A phenylalanine on a strand of the target sat at the centre of this site, with an arginine-bearing helix off to one side. The target was a DUF3887 domain-containing protein from Actinomycetes, and the binder was a 69-residue minibinder. All structures and binding effects here were computed rather than measured, and could be mistaken.

Target sequence: MNCLACGTPLPDRAGPGRKQQYCDSTCRSAARRQRQSVNSSLTSPSPAGTLGAVKAAHHQVLASQELLRDAVDRARAEGRTWQEIGEVLGTSRQAAFQRFGRPVDPVTGRPDVGLAGASDLALVLLGECVAGRFDRMRDGFDRTMRRELGAEQLATVWARVVGSVGRFERFGEPVQHLAGDITVVDVLLEFEAGQVTATVSFDRGGKVAGLFYRPA

Starting binder: MTKEEIKKNLEALKKMKKAIESGDYNFEVYGVDIEVDEDGNIVFIEIFGKAPAPKEEVEKMIEALEKLL

Structure prediction before any mutation:
């Protein structure tokens, strides 16, 4: 599972090199994992002592939060109001909306996550970065980004990332959302000694409007 | 990182936070460069263009830089 806590593998089968937690279809099987996690915390001691117990409890909290979000999403899809959801949660309509609300695409009725294909475009851009083709990264930049970020500067930034956390190993699952008119894609970058989140933002025309590296 | 660099980055982040609070997601940032301490608590941040972060993440960055002053 790659959408909640601790790097549990996709599929539910355990494997070496744990994935981090991002929302995707694999995480949607979390009902089965929730039953396992609840039983584990109620009946079994942590084999790793007190820190293991903290980690296990943290995983259960994250899993339960995802199930709640899924349940709220389903209730909204069935036509329940934010007032009704707030009453169930013991919150106001506004608090329920602020916590769980998402912009809705007026055509599809599904949560609006912005530009279709932006996650793939972000992976292409970051793939060029990993391959050292920094001039190719700039192909999709808007005018400001082209002016502010030359290929040498992009190489310098990447060298600092690699200097901090080592050799790049793999991309995590992209997470896409909308901020105003800007489509924002967060991609976890896994390195030998750490993790960095790269954020790539796109304007409405599909040009890259921003680039943001931060610790995961 | 010098005290002057820390202050420059703090100013940019505070403006970014204010823009986010007012709903301005088209606010552009022209370089916020934050490095990491020697203990492996890496806070490497480079921001160019329209890359709005959640307000809570911006607040964490501000807090981290303020501790360096």
């Amino acid at each position: 599972m790659n959408c909640l806590a601790c790097g549990t593998p996709l599929p539910d089968r355990a494997g070496p090199g744990r994935k981090q937690q991002y929302c995707d279809s694999t995480c949607r099987s979390a009902a089965r994992r929730q039953r396992q996690s609840v039983n584990s915390s109620l009946t079994s001691p942590s084999p790793a002592g007190t820190l293991g117990a903290v980690k296990a409890a943290h995983h259960q909290v994250l899993a339960s939060q995802e199930l709640l979000r899924d349940a709220v999403d389903r209730a909204r899809a069935e036509g329940r109001t934010w007032q009704e959801i707030g009453e169930v949660l013991g919150t106001s309509r506004q608090a329920a909306f602020q916590r769980f609300g998402r912009p809705v695409d007026p055509v599809t009725g599904r949560p609006d996550v912005g530009l279709a294909g932006a996650s793939d475009l972000a992976l292409v851009l970051l793939g060029e970065c990993v391959a050292g083709r920094f001039d190719r990264m700039r192909d999709g930049f808007d005018r400001t980004m082209r002016r502010e970020l030359g290929a040498e500067q992009l190489a310098t930034v990447w060298a600092r990332v690699v200097g901090s956390v080592g050799r790049f190993e793999r991309f995590g699952e992209p997470v896409q959302h909308l901020a105003g008119d800007i489509t924002v894609v967060d991609v976890l970058l896994e390195f030998e000694a750490g993790q960095v989140t790269a954020t790539v933002s796109f304007d409405r025309g599909g040009k890259v409007a921003g680039l943001f590296y931060r610790p995961a | 990182m010098t005290k002057e660099e820390i202050k420059k980055n703090l100013e940019a982040l505070k403006k970014m936070k204010k823009a986010i609070e007012s709903g301005d997601y088209n606010f552009e940032v022209y370089g916020v460069d934050i490095e990491v301490d020697e203990d492996g608590n890496i806070v490497f941040i480079e921001i160019f263009g329209k890359a709005p972060a959640p307000k809570e993440e911006v607040e964490k960055m501000i807090e981290a830089l303020e501790k360096l002053l």

That phenylalanine was target F212, covered at the outset by binder I45, I47, A51 and A53. The binder's second strand and the following loop formed backbone hydrogen bonds with target Y213, L211 and A209, while binder D33, E35 and E46 made salt bridges with the helical arginine, R160. Each variant was built on the best design so far, the baseline, and compared with it.

## Position 35

E35→Y replaced a loop glutamate that formed a salt bridge with target R160. The variant was predicted to match the baseline and was not kept. The tyrosine found no steady contact, so the bridge seemed dispensable, perhaps because other binder acids also served R160.

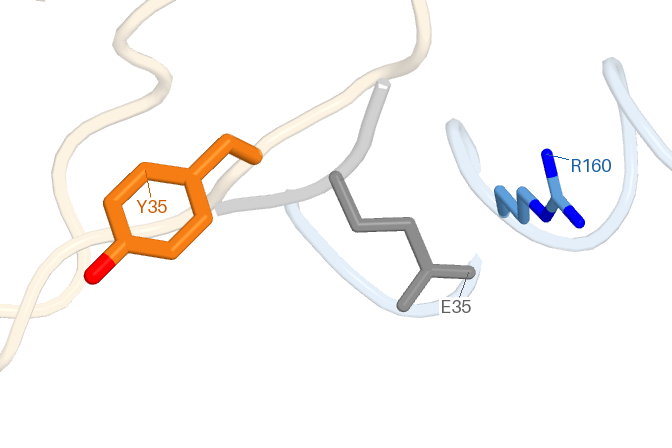
E35→Y beside target R160, with the old side chain in gray, the new one in orange and target residues in blue. Here and below, any dashes link polar atoms that lie close in one sampled model; the text follows the consensus of the predictions, so the two can differ.

## Position 49

G49→N added a side chain to a loop glycine that only grazed target M145, A209 and G210. The model made this binder likely looser than the baseline. The asparagine did hydrogen-bond to the backbone of target A209, but fitting a side chain into this close approach probably cost more than the bond returned.

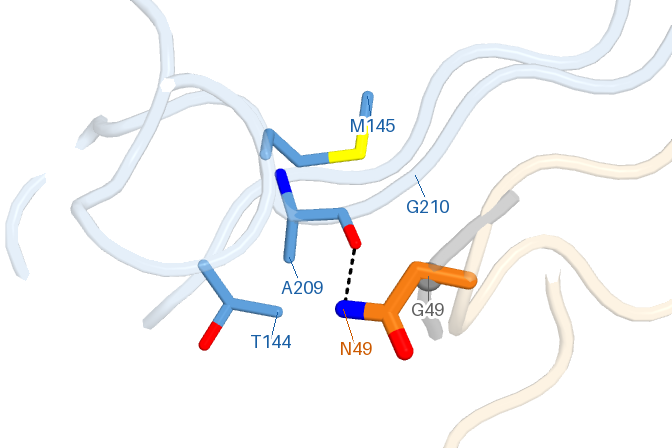
G49→N with target T144, M145, A209 and G210.

## Position 45

I45→A trimmed a second-strand isoleucine that rested against target F212 and R214. The predicted effect on binding was favorable, and this became the baseline. The alanine retained only the R214 contact. Losing a contact did not explain a gain, though the smaller residue may have let the strands settle together more comfortably.

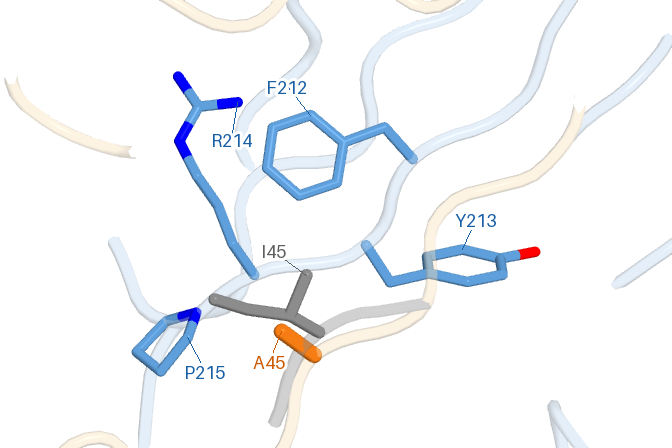
I45→A with target F212, Y213, R214 and P215.

## Position 46

E46→R reversed the charge of a strand residue that touched target V157, bridged to R160 and paired with the Y213 backbone. In this binder, the mutation reduced predicted binding. The arginine preserved the packing and backbone bond but not the salt bridge. Placing a positive charge beside target R160 was the likely problem.

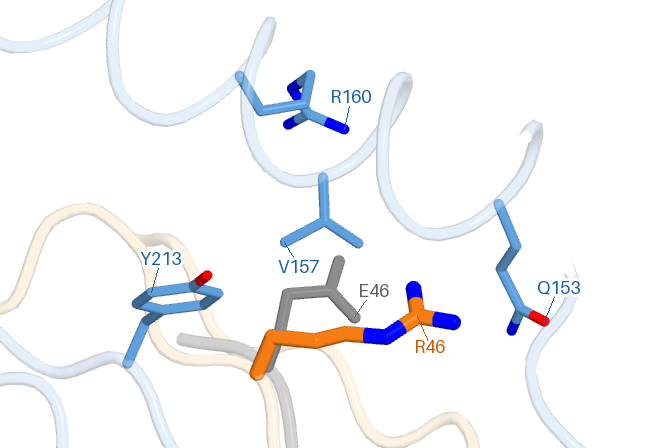
E46→R with target Q153, V157, R160 and Y213.

## Position 44

F44→E put an acid in place of a strand phenylalanine lying against target R160 and V161. The variant was expected to associate far less readily than the baseline. The glutamate still lay against R160 and added a salt bridge, but lost V161. A charge pair was apparently a poor substitute for hydrophobic cover on this helix.

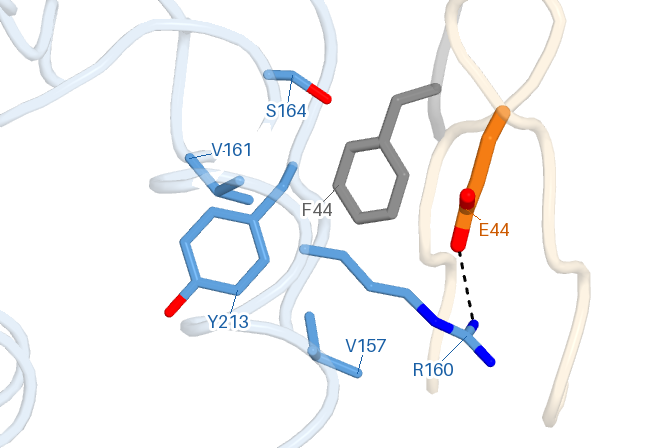
F44→E with target V157, R160, V161, S164 and Y213.

## Position 21

E21→P changed a residue in the binder's first helix that had no steady target contact. The predicted outcome was a large loss of affinity, and the complex could not be modelled with confidence. Proline lacks the amide hydrogen that helices use for bonding, so it may have disturbed the binder's own fold.

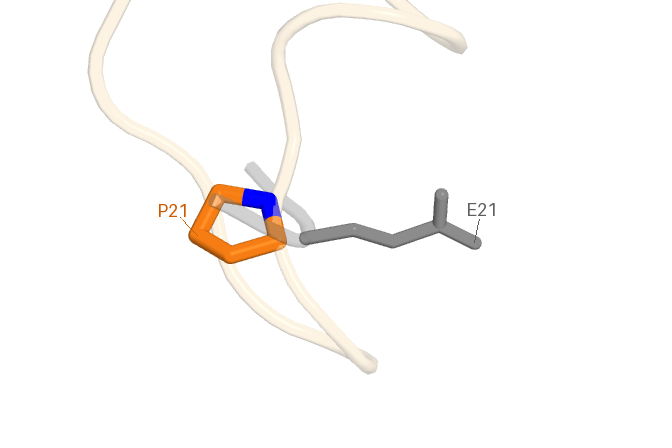
E21→P, with no target residue near enough to draw.

## Position 49 again

G49→Y placed an aromatic ring at the glycine that skimmed target M145, A209 and G210. The variant was predicted to underperform the baseline by a wide margin, and no reliable bound arrangement emerged. Taken with the asparagine result, this suggested a gap with little room for a side chain, or a backbone shape that needed glycine.

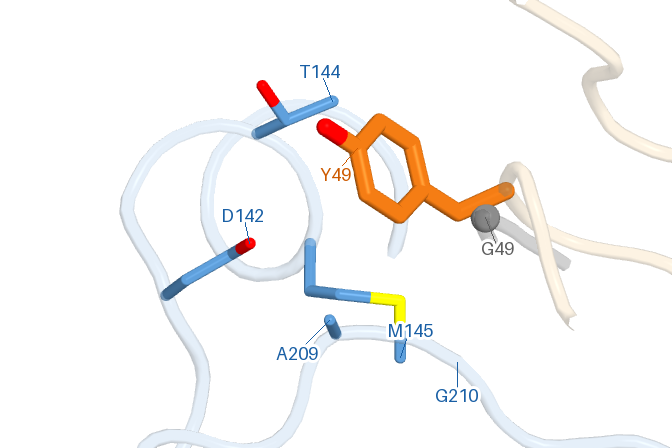
G49→Y with target D142, T144, M145, A209 and G210.

## Positions 44, 46 and 48

F44→L + E46→V + F48→M recast one face of the second strand. F44 had touched target R160 and V161; E46 had contacted V157, R160 and Y213; F48 had lain against L149 and V157 while pairing with the L211 backbone. Computed binding was about on par with the baseline, which stayed in place.

The leucine preserved the contacts of F44, and the valine gave up the salt bridge. The methionine kept L149 and traded V157 for packing against L211 and Y213. The backbone bonds survived. This face seemed to accept other hydrophobic residues, although gains and losses could have cancelled.

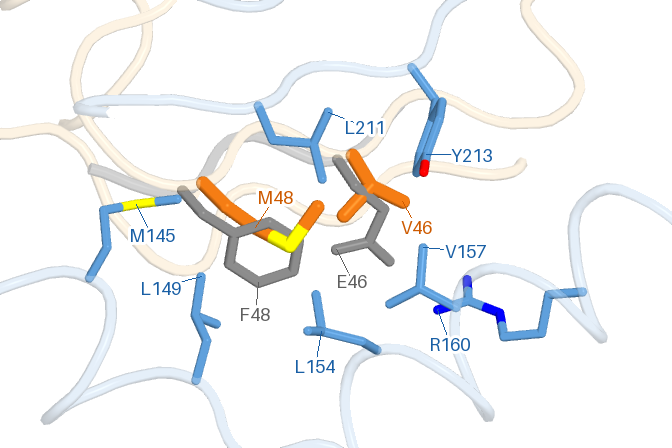
F48→M and E46→V with target M145, L149, L154, V157, R160, L211 and Y213.

## Positions 46, 47 and 48

E46→V + I47→R + F48→M repeated two of those mutations and also replaced an isoleucine that sat on target F212. The predicted effect was strongly unfavorable. The valine held only its backbone bond to Y213, the arginine still touched F212, and the methionine reached L149, V157, L211 and Y213. A long, charged side chain on the hydrophobic F212 surface was the natural suspect, but it was never tested alone.

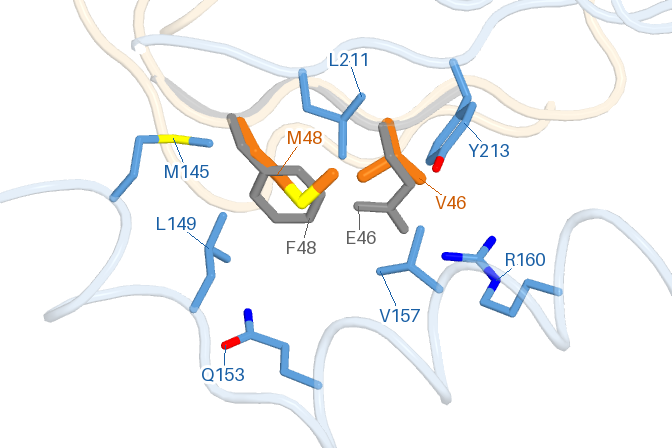
F48→M and E46→V with target M145, L149, Q153, V157, R160, L211 and Y213.

## Positions 28, 30 and 48

E28→R + Y30→A + F48→M altered two loop residues along with the strand phenylalanine. E28 had brushed target T144, Y30 had covered T144, M145 and E148, and F48 had met L149, V157 and L211. Together, the mutations sharply reduced predicted binding.

The arginine packed against T144 and formed a salt bridge with target D142, and the methionine made the same contacts as in the previous variant. The alanine lost steady contact with the target. Uncovering the surface under Y30 was a plausible cause, though the mutations could not be separated.

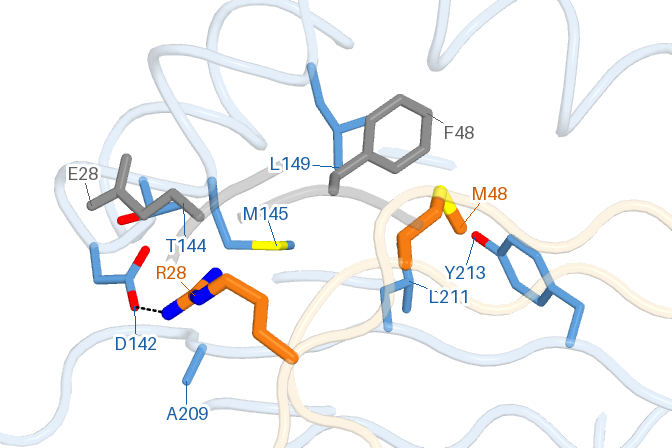
F48→M and E28→R with target D142, T144, M145, L149, A209, L211 and Y213.

## Position 46 again

E46→V, now alone, replaced the glutamate that touched target V157, bridged to R160 and bonded to the Y213 backbone. This variant was expected to associate more readily than the baseline and took its place. The valine kept V157 and the backbone bond and added packing against Y213. Its branched, nonpolar side chain suits a strand and probably fitted this patch better than either charge.

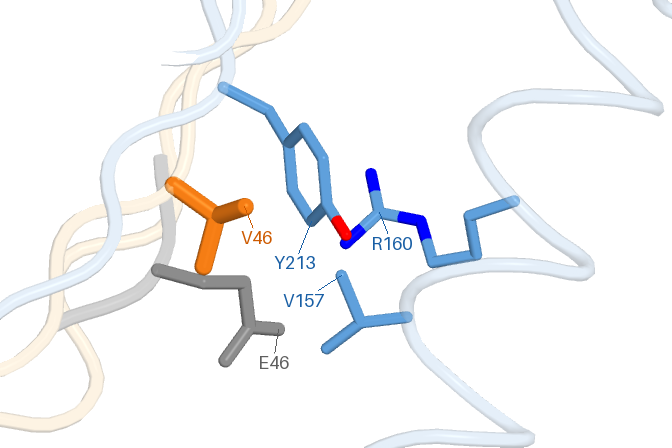
E46→V with target V157, R160 and Y213.

## Position 50

K50→H replaced a loop lysine that leaned on target I182 and hydrogen-bonded through its backbone to S201 and A209. The prediction was a large loss of affinity. The hydrogen bonds remained, but the histidine missed I182. Binder E57 gained packing against target R214, while Y25 lost target G180, V46 lost its packing on Y213, and P52 lost I182. Lysine's long aliphatic stem may have helped seat the loop in a way the ring could not.

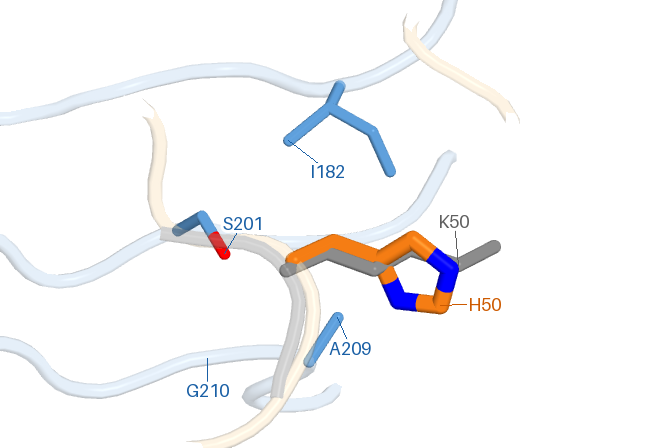
K50→H with target I182, S201, A209 and G210.

## Position 53

A53→L enlarged a loop alanine tucked against target F212 and R214. The variant was predicted to underperform the baseline. The leucine retained only F212. Binder K50 and P52 picked up target A209 and A179, respectively, but M16 lost F212, F48 lost its packing on L211, and A51 lost G210. The extra bulk probably nudged the binder away from the target's strand.

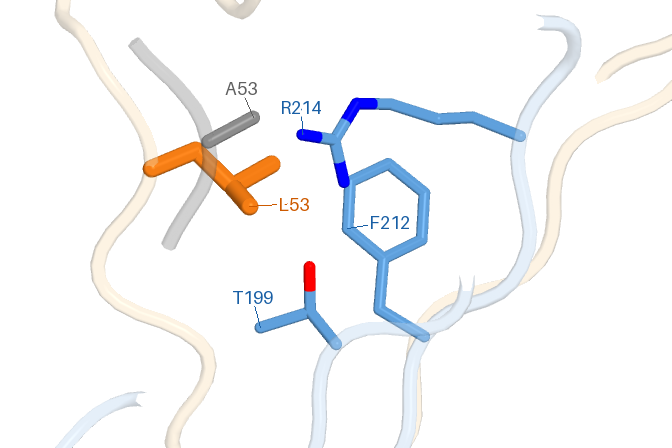
A53→L with target T199, F212 and R214.

## Positions 21, 44 and 47

E21→L + F44→L + I47→G changed the first helix and second strand. In the current baseline, binder E21 lay against the like-charged target E66, F44 touched target R160 and V161, and I47 rested on F212. The model made this binder likely tighter, and it became the baseline.

L21 had no steady contact, L44 preserved the phenylalanine's contacts, and G47 only grazed L211 and F212. Binder V32 now reached F212, while A45, V46 and F48 lost their packing against R214, Y213 and L211, respectively. Relief of charge repulsion or repacking around F212 could have helped, but no mutation could be credited individually.

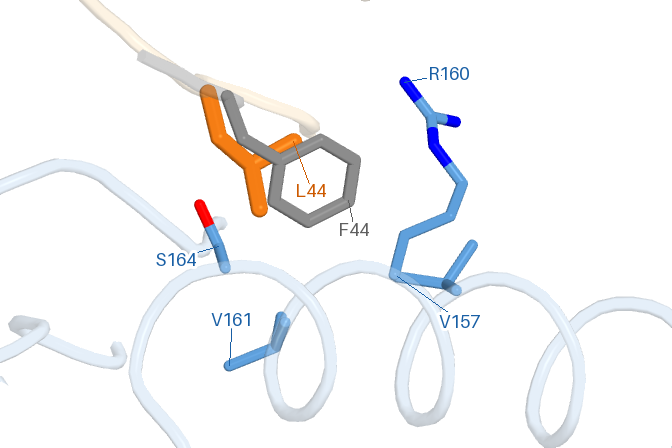
F44→L with target V157, R160, V161 and S164.

## Position 51

A51→G removed a loop methyl group nestled against target G210, L211 and F212. The predicted effect was highly unfavorable. The glycine made only glancing contact with S201 and F212. Binder M16 and V32 lost F212 and F48 lost M145, although E35 gained packing against R160 and K50 against I182. The methyl probably filled a small hollow and steadied the loop.

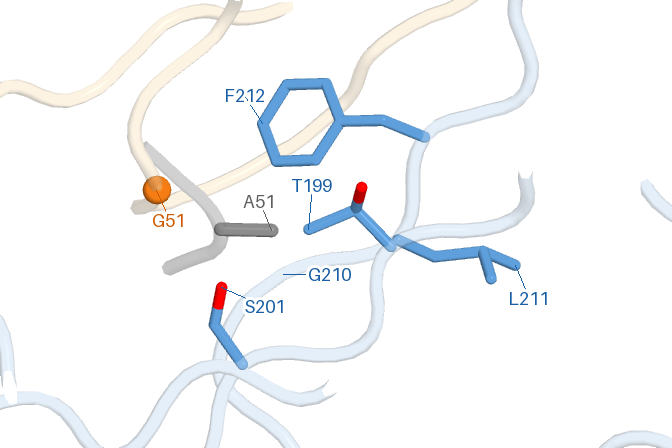
A51→G with target T199, S201, G210, L211 and F212.

## Positions 20, 33 and 52

I20→Y + D33→W + P52→I replaced a helix residue with no steady target contact, a strand aspartate bridged to target R160, and a loop proline lying on target I182 and V184. The combination reduced predicted binding and was not kept.

The tyrosine made no steady contact, the tryptophan traded the salt bridge for packing against V157 and R160, and the isoleucine preserved the proline's contacts. Binder I42 gained target P215 and K50 gained packing against I182 and A209, but V32 lost F212 and A51 lost G210 and L211. The loop may have shifted, though the responsible mutation remained unclear.

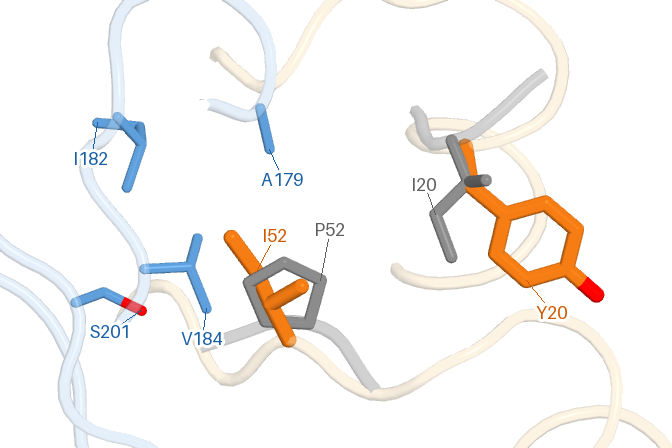
P52→I and I20→Y with target A179, I182, V184 and S201.

## The final design and the site

The best design carried E21→L + F44→L + I45→A + E46→V + I47→G. It was predicted to bind far better than the starting binder, with a confidently modelled interface.

Final binder: MTKEEIKKNLEALKKMKKAILSGDYNFEVYGVDIEVDEDGNIVLAVGFGKAPAPKEEVEKMIEALEKLL

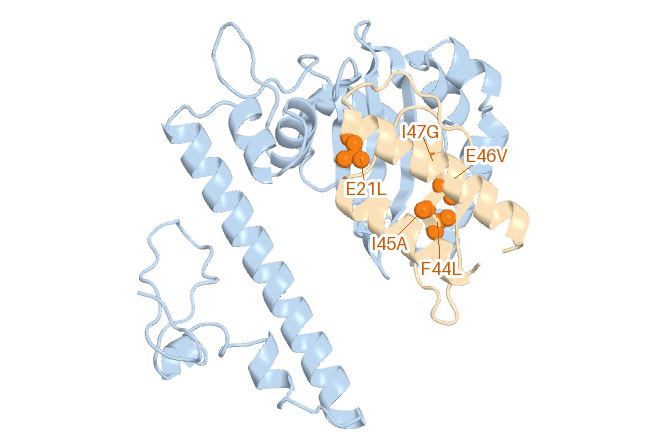
The whole final complex, with the target in pale blue, the binder in pale orange and side chains that differ from the start as orange spheres.

The predictions favored a binder whose backbone paired with target A209, L211 and Y213, with hydrophobic side chains at binder positions 44, 46 and 48 facing target M145, L149, V157, R160 and V161. Target F212 was best served by binder M16, V32, A51, A53 and M61 gathered around it, with small residues at 45 and 47, though glycine at 47 was tested only in combination. The loop favored glycine at 49, lysine at 50 and alanine at 51 and 53. At the edges, binder Y25 and P52 covered the patch around target I182, and Y30 covered T144, M145 and E148.

Binder D33 and E35 paired with target R160, and E57 with R214, but salt bridges did not appear to make up for lost packing. The predictions argued against acid at 44, charge at 46 and probably 47, added bulk at 49 or 53, histidine at 50, glycine at 51, and proline at 21 in the first helix.